Mutational analysis of a nanobody designed against a DUF503 protein

The starting design was a 116-residue nanobody (VHH), modelled with its three CDRs against a helix, a loop and a strand of a DUF503 domain-containing protein from Filifactor.

Target sequence: MKIGILEITLLLYEVNSLKEKRIILKSLIQKLKNRYNISISEISYNDVWKNAKIGIAAVSNSKSHLDSTLDHILDFIDTDGRMEMIDVKREVIL

Starting nanobody sequence: EVQLQASGGGLVQAGGSLRLSCAASRSISRYDRLGWYRQAPGKQRELVASILGRRFTTYPDSVKGRFAISRDNAENTVYLQMNSLKPEDTAVYYCNTTNQSRESFWGQGTQVTVSS

Predicted starting complex, target first:
């Protein structure tokens, strides 16, 4: 069993309240959960309007499949115009 | 392990432009952090440009608006466009990658000399 972990730090454009931030993050999280078999939540900056940190975990029996899945998730986030990735941390547990 | 080779340095007059290239020995994830650093004689190495993903770039105030980092993932190459060069930009320039697991790799430097 191989476990992939992503920690992604985001900058959210044009956010004026925690309510607006949570709407954007809920939308992102739901889209990712619909596309990928992952566990995902906000793990830091919960009370900061313009920043968020998202934690993601995935499992696979193939390291190459796991890395491909994590890369597709990053591509999906990177093309979202509401936010910008400002840091990415990955760990793969074999 | 990634091997990096910086090139494109040289002698240029103040106000001129120069484009540095850094070739990687293998494919680099677009989500690795790529950077250019410089070190002048008697000074500490300093960051001059960083890129992560497609568009997150960082520059110190000393070069902001004059330098631009870019990447070509198909060619495994990162670039530094340096415009409006000043004598104080004279240094050895190094490229660096920091992967998503926080491992860093450095290239050999390329000399940039800006004459007045």
């Amino acid at each position: 069993m191989k476990i992939g972990i992503l920690e992604i730090t985001l900058l959210l454009y044009e956010v004026n309240s925690l309510k607006e931030k949570r709407i954007i993050l809920k939308s992102l999280i739901q889209k990712l959960k619909n596309r990928y078999n992952i566990s995902i939540s906000e793990i830091s900056y919960n009370d900061v309007w313009k920043n968020a940190k998202i934690g993601i975990a995935a499992v696979s029996n193939s390291k190459s499949h796991l890395d491909s899945t994590l890369d597709h998730i990053l591509d999906f986030i990177d093309t979202d115009g509401r936010m910008e990735m400002i840091d990415v941390k990955r760990e793969v547990i074999l | 392990e990634v091997q990096l080779q910086a090139s494109g340095g040289g002698l240029v007059q103040a106000g001129g432009s120069l484009r540095l290239s850094c070739a990687a020995s293998r494919s680099i994830s677009r989500y690795d952090r790529l950077g250019w650093y410089r070190q002048a004689p008697g000074k500490q190495r300093e960051l001059v440009a960083s890129i992560l993903g497609r568009r997150f770039t960082t520059y110190p105030d000393s070069v902001k608006g004059r330098f631009a980092i870019s990447r070509d993932n198909a060619e495994n190459t990162v670039y530094l466009q340096m415009n409006s060069l000043k004598p104080e930009d004279t240094a050895v320039y190094y490229c660096n990658t920091t992967n998503q697991s926080r491992e860093s790799f450095w290239g050999q430097g390329t000399q940039v000399t800006v004459s007045s």

CDR1 lay against the target helix bearing L74, D75 and D78. CDR2 followed the target from D78 through the loop to strand residues M83 to D87, and CDR3 covered D87 to R90. Residues are numbered sequentially along each chain, not by an antibody scheme. All structures and binding effects reported here were computed, and none was measured. Each candidate carried one mutation in the nanobody and was compared with the template, the best design at that point.

1. The mutation R30->F replaced a CDR1 arginine that formed a salt bridge with target D75. It was predicted to be neutral, and the template was retained. The phenylalanine found no lasting contact with the target, which suggested that the salt bridge had contributed little.

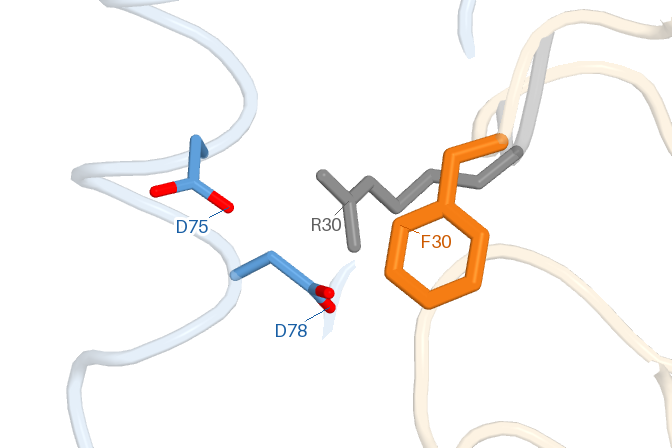
R30->F near target D75 and D78, with the old side chain in gray, the new one in orange and target residues in blue. Each close-up shows one of several predicted models, with close polar atoms joined by dashes; the text goes by what most predictions agree on, which may be fewer bonds.

2. In CDR2, R55 hydrogen-bonded to the target backbone at D78, D80 and M83. The candidate carrying R55->Y scored below the template. The tyrosine only grazed target E84, and binder R54 lost its backbone hydrogen bond to target D78, although binder R30 gained a salt bridge to that residue. An arginine can donate hydrogen bonds to several carbonyls at once, a role that a single hydroxyl probably could not fill.

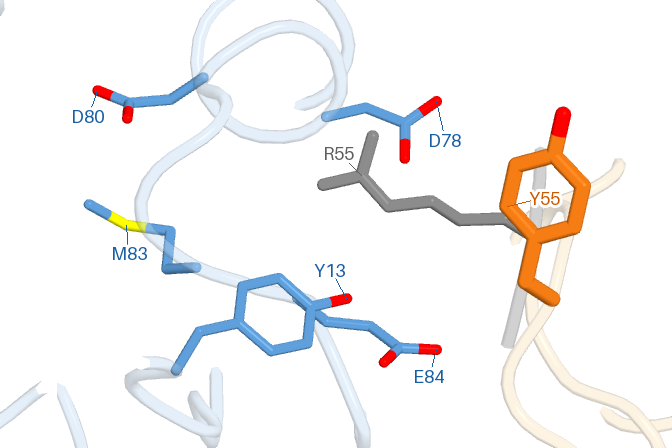
R55->Y with target Y13, D78, D80, M83 and E84.

3. The neighbouring R54 held target D78 through a salt bridge, packing and a hydrogen bond from its own backbone. R54->H was predicted to impair binding. Only a marginal contact with D78 remained, presumably because histidine, shorter and mostly uncharged at neutral pH, was a poorer partner for the carboxylate.

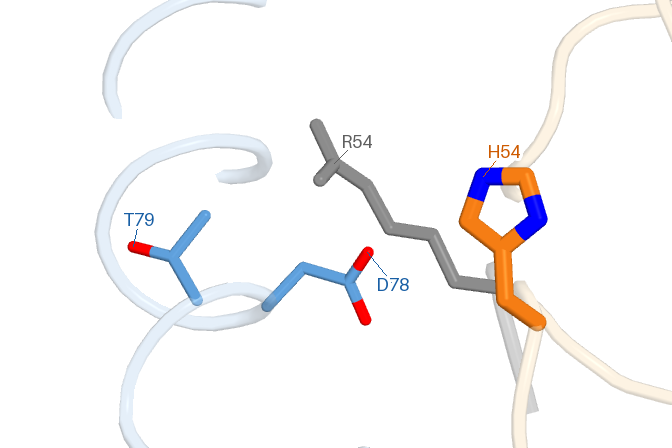
R54->H beside target D78 and T79.

4. F56->L altered a CDR2 residue that lay against target E84 and I86 and hydrogen-bonded to E84 through its backbone. This candidate scored far below the template. It could not be placed reliably on the target, so no contacts were available to explain the loss. Hydrophobic character alone was apparently insufficient at this position.

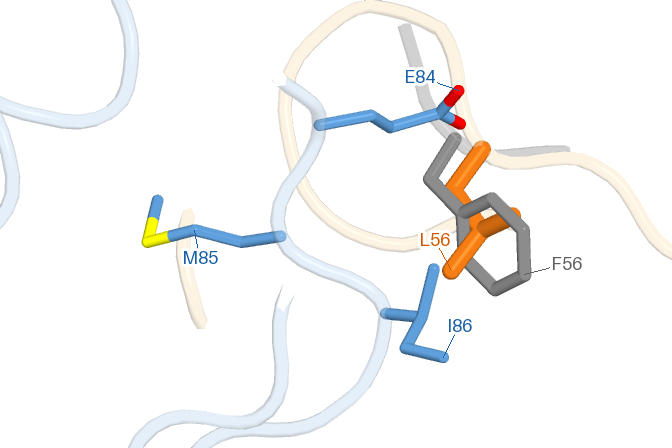
F56->L with target E84, M85 and I86.

5. Y31 in CDR1 nestled against target L74, D75, D78 and M85, and hydrogen-bonded to both the side chain and the backbone of D75. The mutation Y31->E was predicted to be severely damaging. No dependable binding orientation emerged. A likely cause was the loss of the ring's packing, perhaps compounded by a negative charge placed beside two aspartates.

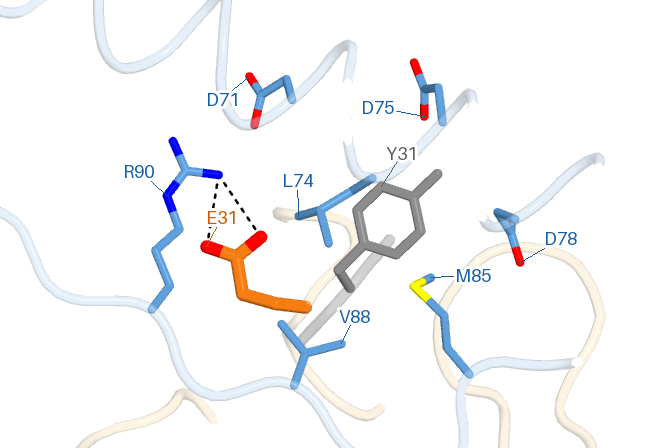
Y31->E among target residues including L74, D75, D78 and M85.

6. F56->S removed the ring that rested on target E84 and I86, at the position whose backbone bonded to E84. The mutation was predicted to be beneficial, and this candidate became the template. The serine contacted E84 and formed hydrogen bonds with it and with the backbone of target M85. A small hydroxyl-bearing residue thus appeared to suit the polar groups of this strand, making bonds unavailable to a phenylalanine or leucine side chain.

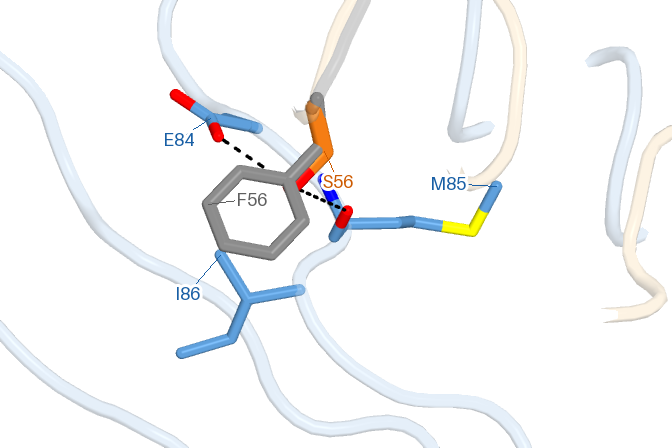
F56->S with target E84, M85 and I86.

7. In the new template, S101 of CDR3 hydrogen-bonded to the backbone of target R90. The S101->M candidate scored about level with the template and was not carried forward. Methionine leaned against R90 without the hydrogen bond, so one modest interaction may simply have replaced another.

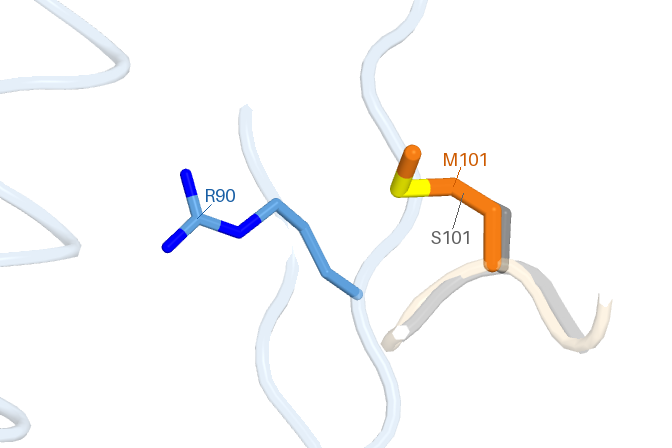
S101->M next to target R90.

8. R102->I changed a CDR3 arginine that formed a salt bridge with target D87, bonded to the backbone of V88 and lay along K89. It was predicted to be strongly deleterious. The complex could not be modelled with confidence. Isoleucine, being shorter, branched and nonpolar, probably had no way to replace the polar contacts with the strand.

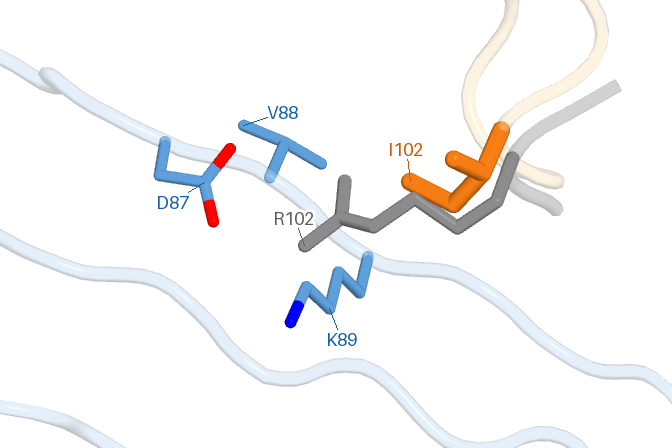
R102->I with target D87, V88 and K89.

9. Binder Q100 sat against target V88 and R90 and made two kinds of hydrogen bond with R90, one of them between the backbones. With Q100->F, the candidate scored far below the template. Its position on the target was uncertain. The rigid ring could not reproduce the hydrogen bonding of an amide, and its bulk may also have disturbed the backbone pairing.

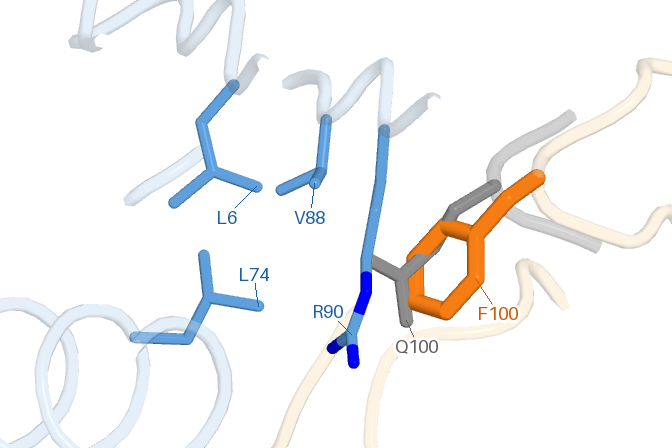
Q100->F with target L6, L74, V88 and R90.

10. R102->Y exchanged the arginine that engaged target D87, V88 and K89 for a tyrosine. This mutation was predicted to improve binding and joined S56 in the template. The tyrosine hydrogen-bonded to D87 and packed against both D87 and K89, while the salt bridge and the bond to V88 were lost. A positive charge was therefore dispensable. The ring plausibly offered a broad packing surface and a hydroxyl within reach of D87, without placing a like charge beside K89.

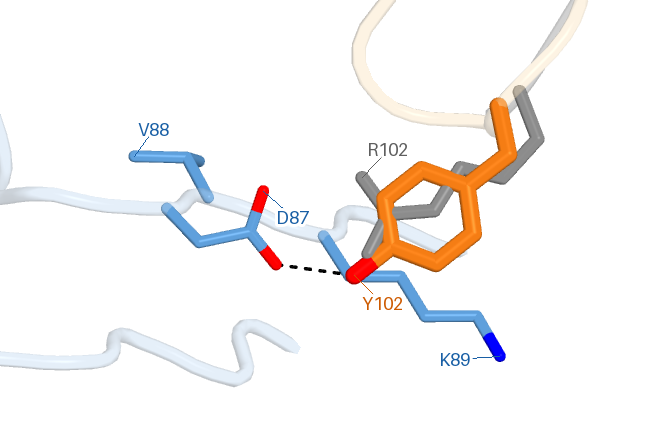
R102->Y with target D87, V88 and K89.

11. By this stage, binder R30 made only glancing contact with target D78. R30->P was predicted to be tolerated but brought no clear gain, leaving the template unchanged. Proline had no persistent contact with the target, and binder Y31 lost its hydrogen bond to the backbone of target D75. As with phenylalanine, the result implied that position 30 was peripheral.

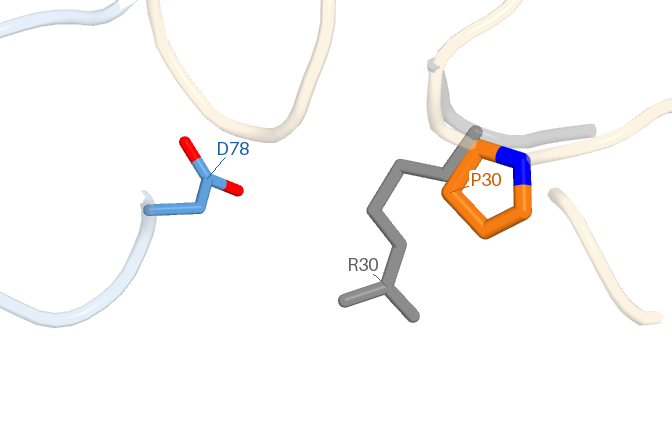
R30->P near target D78.

12. Y102->N replaced the tyrosine that bonded to target D87 and rested on D87 and K89. The candidate scored far below the template. Asparagine still touched K89 but no longer engaged D87. Taken with arginine, isoleucine and tyrosine, this suggested that the position needed both length and a hydrogen-bond donor, and that asparagine supplied only the donor.

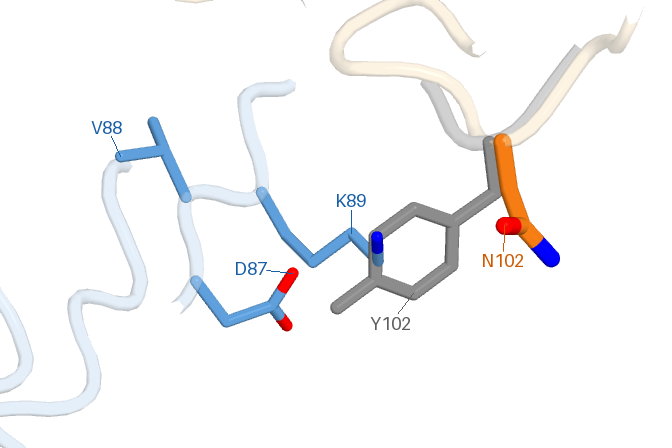
Y102->N with target D87, V88 and K89.

13. Y31->V substituted a small aliphatic residue for the tyrosine that covered target L74, D75, D78 and M85 and bonded to D75. It was predicted to impair binding severely. Valine preserved the contacts with L74 and M85 but lost those with both aspartates, while binder L52 gained a contact with target I86. Reaching only the hydrophobic part of this site seemed to be inadequate.

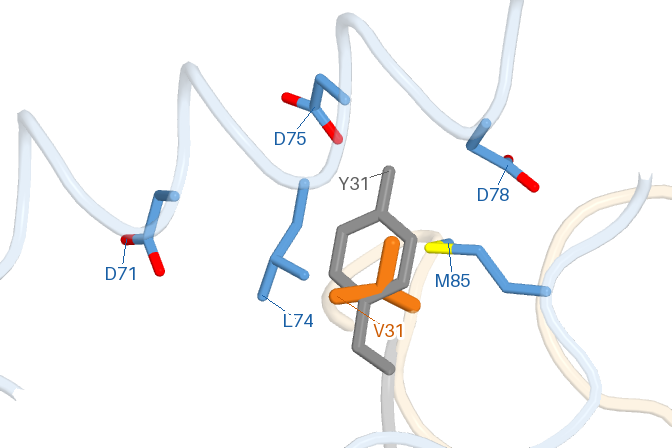
Y31->V with target D71, L74, D75, D78 and M85.

14. R55->A truncated the arginine that bonded to the target backbone at D78, D80 and M83. The change was predicted to be deleterious. Alanine made no stable contact with the target. Since a large aromatic residue and a small one had both scored below arginine, the lost hydrogen bonds were a likelier explanation than size alone.

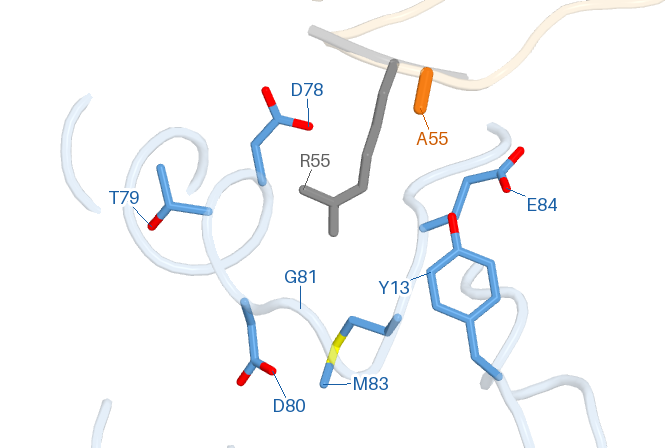
R55->A among target residues including D78, D80 and M83.

15. Y31->S kept a hydroxyl but removed the ring that contacted target L74, D75, D78 and M85. It was predicted to be highly damaging. Serine lay against target V88 and R90 instead, and binder R30 gained contacts with target D71 and D75, including a salt bridge to D71. Elsewhere, binder R33 lost its salt bridge to target D87, and binder L52 and Q100 lost their packing against target M85 and V88, respectively. These scattered changes suggested that the nanobody had shifted without the tyrosine to anchor it.

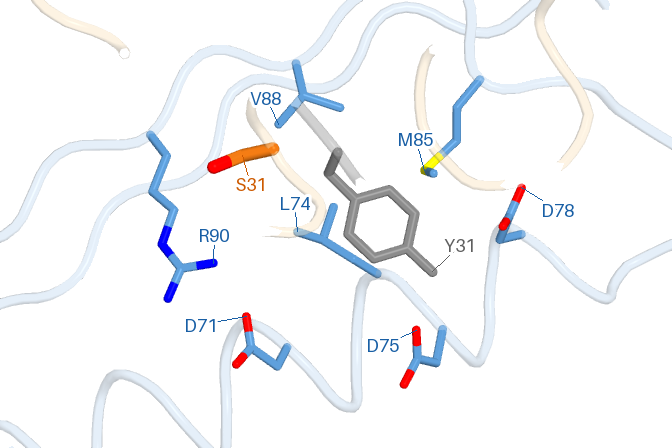
Y31->S among target residues including D71, D75, M85, V88 and R90.

16. T57 in CDR2 had no sustained contact with the target. T57->R was predicted to be advantageous and was incorporated into the template. The arginine merely brushed target E84, and binder Y31 lost its hydrogen bond to the backbone of target D75. These contacts did not account for the gain, although longer-range attraction to the acidic surface may have contributed.

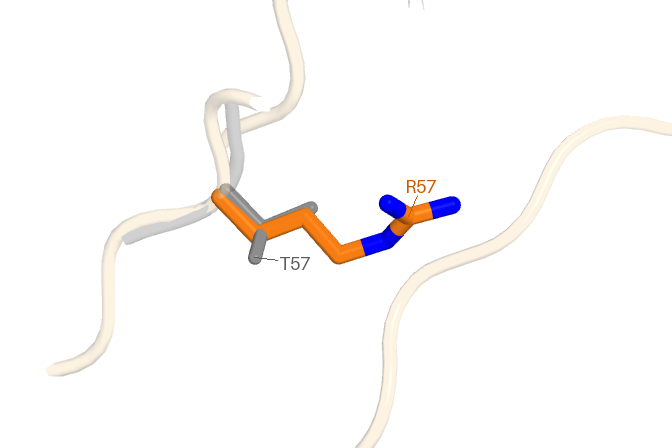
T57->R, with no target residue close enough to be drawn.

The best design overall combined F56->S, R102->Y and T57->R. It scored far above the starting design, and its interface was predicted with confidence.

Final nanobody sequence: EVQLQASGGGLVQAGGSLRLSCAASRSISRYDRLGWYRQAPGKQRELVASILGRRSRTYPDSVKGRFAISRDNAENTVYLQMNSLKPEDTAVYYCNTTNQSYESFWGQGTQVTVSS

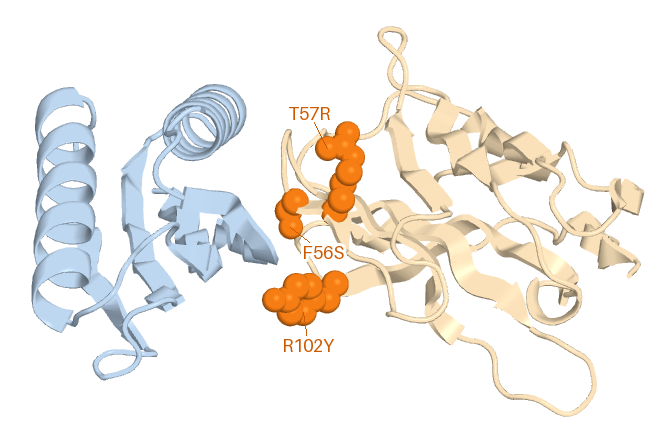
The final complex, with the target in pale blue, the nanobody in pale orange and the side chains that differ from the start as orange spheres.

On the target's acidic helix and adjoining loop, the predictions favored a tyrosine at binder position 31, spanning L74, D75, D78 and M85 and hydrogen-bonding to D75. They also favored arginines at 54, which in the final model formed salt bridges with target D75 and D78, and at 55, which bonded to the target backbone. Along the strand, the preferred binder residues were a small hydrogen-bonding serine at 56 for target E84 and M85, glutamine at 100 for V88 and R90, and at 102 a long side chain able to donate a hydrogen bond to D87, with tyrosine scoring above arginine. Arginine was also favored at 57, for reasons that remained unclear. Binder R33 and L52 contacted the strand in both the starting and final models but were never mutated, whereas positions 30 and 101 tolerated the replacements tried.

The predictions argued against smaller or acidic residues at 31, histidine at 54, loss of the arginine at 55, leucine at 56, phenylalanine at 100, and short side chains at 102, whether polar or not. Overall, they favored side chains that fitted against the target while donating hydrogen bonds to its carboxylates and exposed backbone.